Side-chain changes at a nanobody interface with a Neochlamydia transport ATPase

A tyrosine in a loop of the target lay at the centre of this site, touched by all three complementarity-determining regions (CDRs) of the starting nanobody. The target was the ATPase component of an ABC-type cobalamin/Fe3+-siderophore transport system from an unclassified Neochlamydia, or possibly one domain of it. All structures and outcomes here came from computation, and none from experiment.

Target sequence: MDWRYYVTPAFIARTTEGTVEIRRLDTDQWEDKSFNQDIFHLIEQDGYSVPEAEALTIHEKYKTLLNH

Starting nanobody: QLQLQESGPGLVKPSETLSLTCTVSGGYSIKSSLFWGWIRQPPGKGLEWIGHIHLVEGPTYNPSLENRVTISVDTSKNQFSLKLSSVTAADTAVYYCARLRPVGFSRYNLYFDYRGQGTLVTVSS

Residues are numbered sequentially along each chain, not by an antibody scheme, and belong to the binder unless assigned to the target. The tyrosine was target Y48. Each step mutated the incumbent, the best design so far, and was judged against it.

Step 1. S32L, R101T and R107A were made together. S32 in CDR1 had grazed target P9, while in CDR3, R101 and R107 had formed salt bridges with target D46 and E54, respectively. The variant was a far poorer predicted binder. It could not be placed reliably on the target, plausibly because both salt bridges had been removed, although no mutation was tested alone.

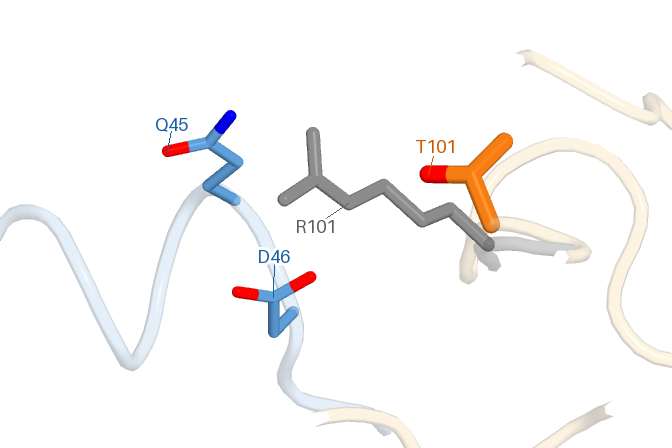
R101T near target Q45 and D46, overlaid on the earlier pose, with the old side chain in gray, the new in orange and target residues in blue. Each close-up shows one of several predicted models, with close polar atoms joined by dashes; the text goes by what most predictions agree on, which may be fewer bonds.

Step 2. F35Y added a hydroxyl to a CDR1 ring that had rested against target Y48. The modelled interaction got weaker, and the complex had no dependable geometry. The hydroxyl may have crowded the site or been buried without a partner.

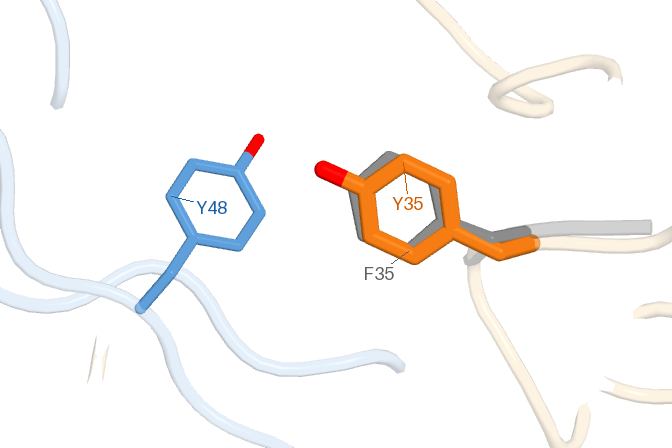
F35Y beside target Y48.

Step 3. F105W and R107M altered CDR3. F105 had lain against target Y6, I43 and E44, with a backbone hydrogen bond to target S49, and R107 had met target Y48 and E54. By the model, this variant was less likely to bind. Its contacts were uncertain, and either the bulkier ring or the missing charge could have been responsible.

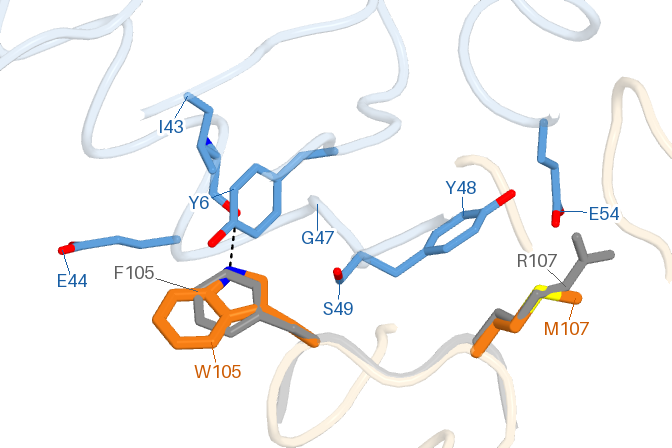
F105W and R107M with target Y6, I43, E44, Y48 and E54.

Step 4. S32Y, L34H and P102R were combined. S32 had skimmed target P9, L34 had covered target T8, P9, Y48 and Y62, and P102 in CDR3 had touched target D46 and Y48. Predicted binding fell sharply, and no trustworthy pose emerged. Polar replacements for the nonpolar side chains beside target Y48 were a possible cause.

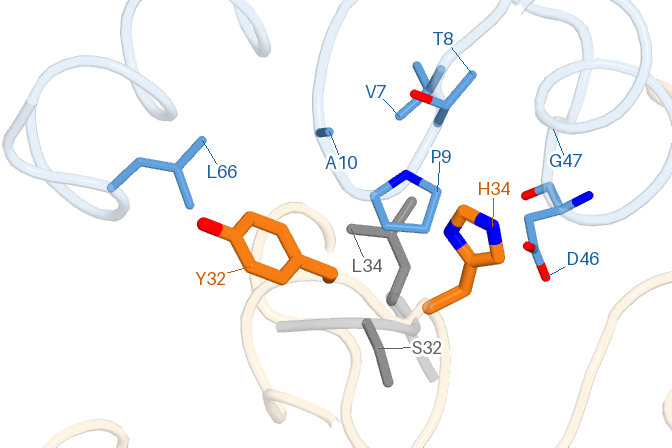
L34H and S32Y near target V7, T8 and P9, overlaid on the earlier pose.

Step 5. S32E, E57I and R107L changed one residue in each CDR. S32 had bordered target P9, E57 had touched target I58 near the like-charged target E54, and R107 had paired with that same glutamate. The result was a poorer predicted binder, so the starting design remained the incumbent. Its placement was unresolved, but losing the salt bridge may have outweighed any relief of repulsion.

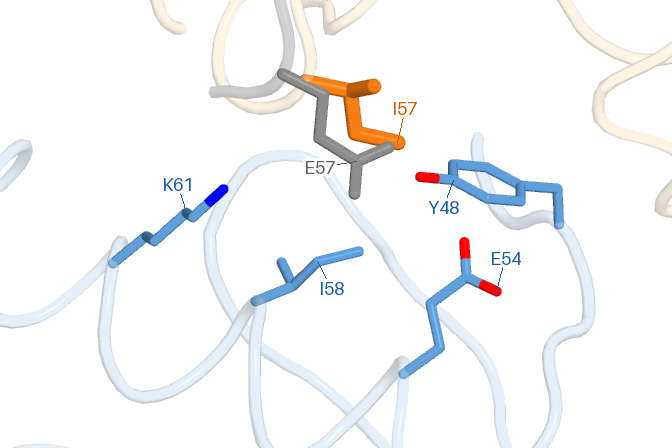
E57I among target Y48, E54, I58 and K61.

Step 6. L34I shifted the branch point of the side chain that had covered target T8, P9, Y48 and Y62. The modelled interaction got stronger, and the variant became the incumbent. I34 exchanged target Y62 for target V7 and kept the other contacts. In CDR2, L55 and V56 now reached target L65, and E57 formed a salt bridge with target K61. Branching nearer the backbone probably suited the target strand and let the neighbouring loop settle against the helix.

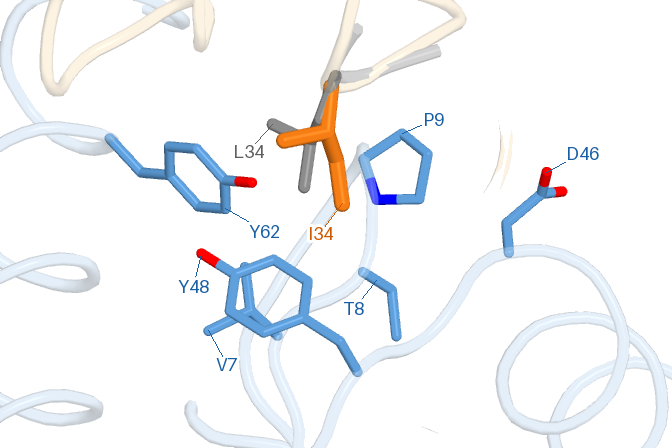
L34I with target V7, T8, P9, Y48 and Y62.

Step 7. K31V, S32Q and F105M came next. K31 in CDR1 had touched target L66 and hydrogen-bonded to the backbone of target L65, S32 had grazed target P9, and F105 had contacted target Y6, I43, E44 and Y48. The model made this variant more likely to bind, and all three mutations were carried forward. V31 kept only target L66, Q32 stayed peripheral, and M105 retained target Y6, E44 and the backbone bond to target S49. Valine may have suited its leucine neighbour, but contacts were mostly lost and did not explain the gain.

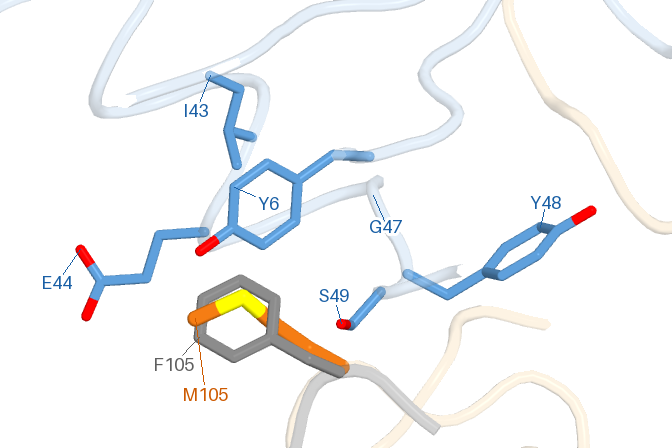
F105M with target Y6, I43, E44, Y48 and S49.

Step 8. H54K replaced the CDR2 histidine that had both pressed against target Y48 and hydrogen-bonded to it. The modelled interaction became much weaker, with no reliable arrangement of the chains. A flexible, charged lysine presumably could not reproduce the ring's combination of flat surface and directed bond.

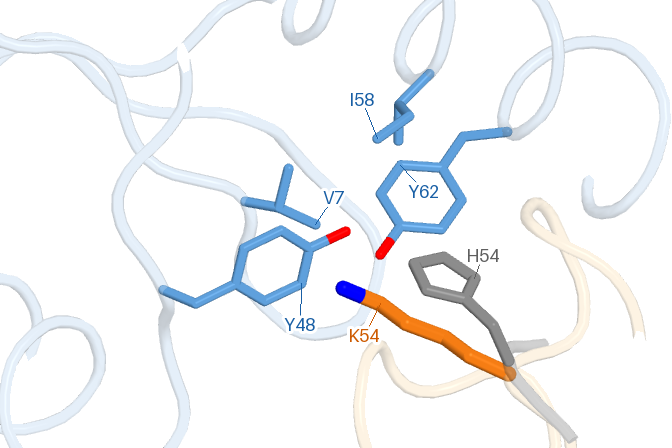
H54K near target V7, Y48, I58 and Y62, overlaid on the earlier pose.

Step 9. E57D shortened the acid that had touched target I58 and paired with target K61, while M105F restored a ring where methionine had met target Y6 and E44. This gave a better predicted binder and a new incumbent. D57 kept the salt bridge, though it was still near target E54, and F105 regained target I43 and Y48. V56 also reached target I58, and R107 hydrogen-bonded to target Y48. The shorter acid, the broader ring or both may have tightened the fit.

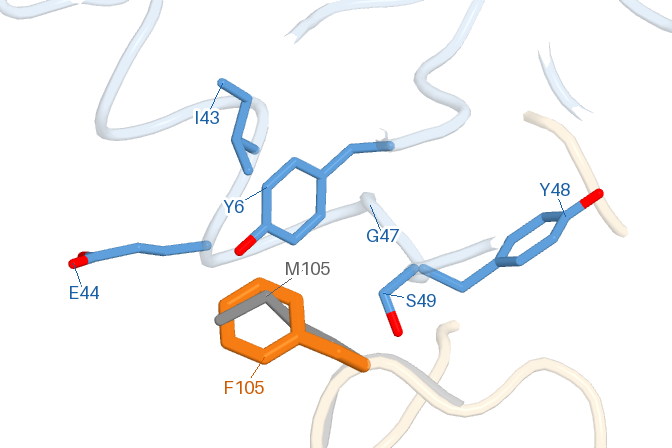
M105F with target Y6, I43, E44, Y48 and S49.

Step 10. F35M removed the ring beside target Y48, and L55F enlarged the residue resting on target L65. The variant was far less likely to bind, by the model, and its contacts could not be assigned. Lost aromatic packing and crowding at the helix were both plausible causes.

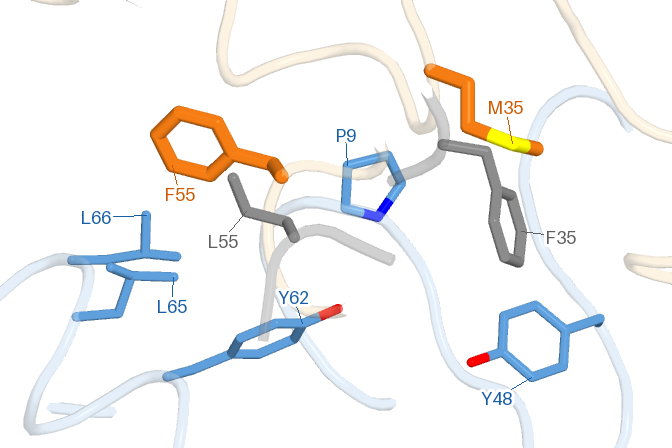
L55F and F35M with target P9, Y48, Y62 and L65.

Step 11. S33I replaced a CDR1 serine that had only brushed target P9. Predicted binding weakened. I33 found no lasting target contact, and although R99 gained a salt bridge with target D46, framework residue T75 lost its contact with target L65. The larger side chain may have shifted the binder without adding packing of its own.

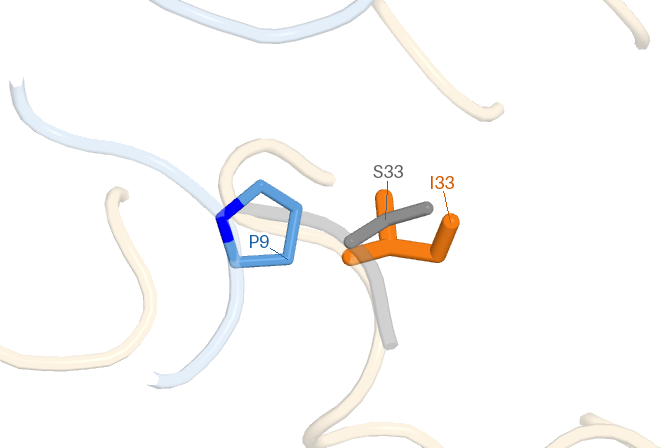
S33I beside target P9.

Step 12. Q32D introduced an acid at the margin of target P9, and I34L reverted the residue lying on target V7, T8, P9 and Y48. A much poorer predicted binder resulted. Yet both positions kept their neighbours, and the F105 backbone gained a hydrogen bond to target S49, so the contacts did not explain the drop. Its direction agreed with the preference for isoleucine in step 6, but the new charge may also have contributed.

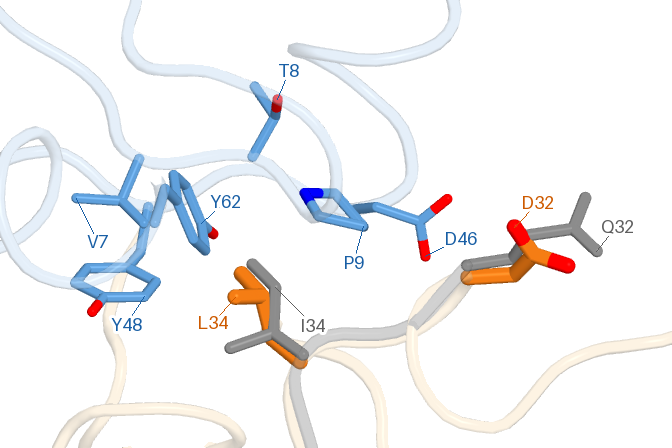
I34L and Q32D with target V7, T8, P9 and Y48.

Step 13. L55N and F105L were paired. L55 had leaned on target L65, and F105 on target Y6, I43, E44 and Y48. The modelled interaction was weaker. N55 made only glancing contact with target P9, Y62 and L65, while L105 traded target E44 for target G47 and kept its backbone bond. Lost hydrophobic packing at position 55 was a reasonable explanation, though inseparable from removal of the ring.

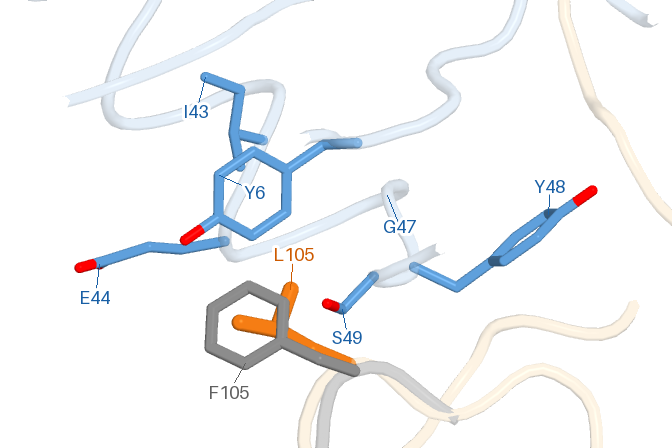
F105L with target Y6, I43, E44, G47 and Y48.

Step 14. L55N was next combined with D57S, changing the leucine on target L65 and the aspartate that met target I58 and K61. By the model, binding became far less likely, and the binder's position was left in doubt. CDR2 had probably lost both a hydrophobic and an electrostatic hold on the helix.

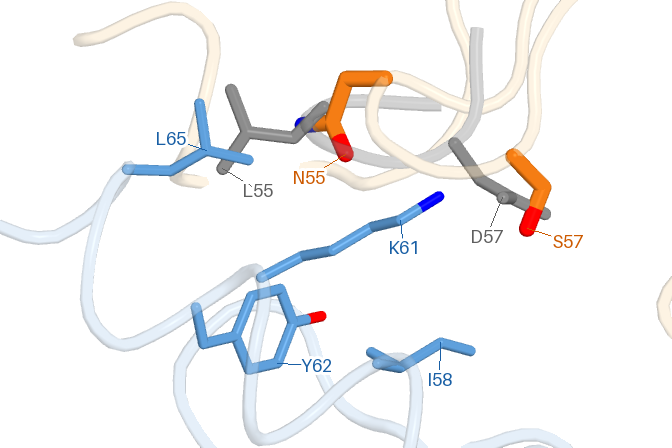
D57S and L55N with target I58, K61, Y62 and L65.

Step 15. I34V trimmed the side chain spanning target V7, T8, P9 and Y48, and D57I replaced the acid paired with target K61. The predicted interaction weakened greatly. V34 reached only target P9, I57 touched target I58 without a salt bridge, and R107 lost its hydrogen bond to target Y48. Valine seemed too short for the space, although the missing charge could have mattered as much.

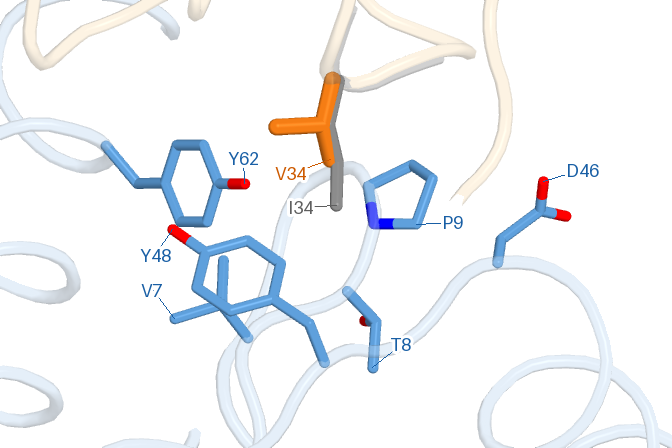
I34V with target V7, T8, P9 and Y48.

Step 16. V31K, Q32K and D57R put positive charges where the incumbent had touched target L66, skimmed target P9 and paired with target K61, respectively. This was a far poorer predicted binder, for which no credible complex was obtained. Repulsion between R57 and target K61 was one likely contributor.

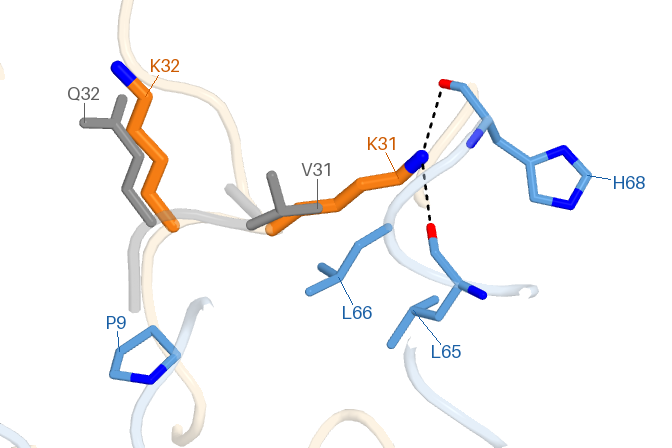
V31K and Q32K with target P9, L65, L66 and H68.

Step 17. H54M replaced the histidine bonded to target Y48, and F105Y added a hydroxyl to the ring against target Y6, I43, E44 and Y48. Modelled binding was much weaker. Y105 kept the old contacts, whereas M54 touched target Y48 without a hydrogen bond. V56, D57 and P102 also lost their packing against target L65, I58 and Y48, respectively. This pattern, like step 8, suggested a need for the histidine, without excluding an effect of the hydroxyl.

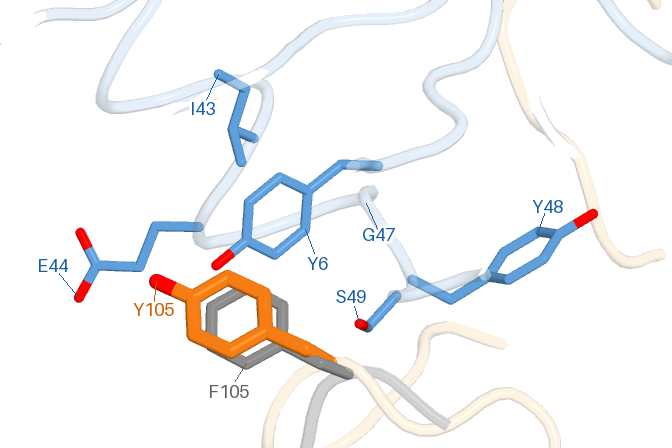
F105Y with target Y6, I43, E44, Y48 and S49.

Step 18. P102S replaced the proline nestled against target D46, G47 and Y48. The model rated the variant far less likely to bind. S102 hydrogen-bonded to the backbone of target G47 but lost the packing. The new bond apparently could not repay the loss of proline's nonpolar surface and its restraint on the loop.

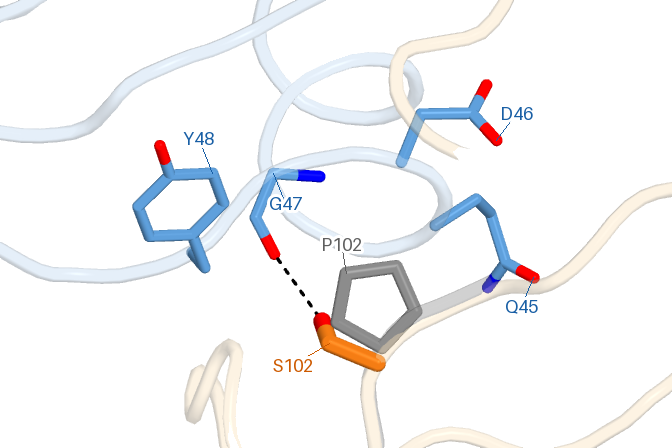
P102S with target Q45, D46, G47 and Y48.

The best design overall was the incumbent from step 9, a far better predicted binder than the start, with a confidently modelled interface. It carried K31V, S32Q, L34I and E57D, position 105 having returned to phenylalanine.

Final nanobody: QLQLQESGPGLVKPSETLSLTCTVSGGYSIVQSIFWGWIRQPPGKGLEWIGHIHLVDGPTYNPSLENRVTISVDTSKNQFSLKLSSVTAADTAVYYCARLRPVGFSRYNLYFDYRGQGTLVTVSS

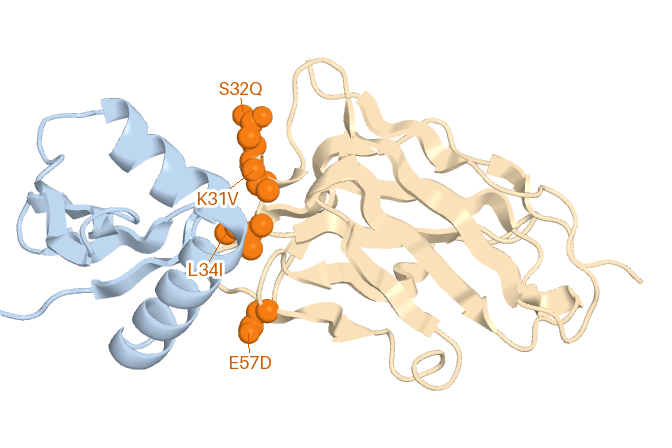
The whole final complex, with the target in pale blue, the binder in pale orange and side chains that differ from the start as orange spheres.

The predictions favored a binder that surrounded target Y48 with closely fitting side chains. Single mutations supported isoleucine at binder position 34, phenylalanine at 35, a hydrogen-bonding histidine at 54 and proline at 102. Evidence elsewhere came from combined mutations and was less direct. It favored arginines at 101 and 107 facing target D46 and E54, an acid at 57 facing target K61, and leucine at 55 against target L65, with the unvaried V56 packing alongside. Position 105 accommodated phenylalanine or methionine, each with a backbone bond to target S49. The changes to avoid, by the model, were removing or reversing the paired charges, making the nonpolar contacts around target Y48 and L65 smaller or more polar, and adding bulk at position 33 that found no partner on the target.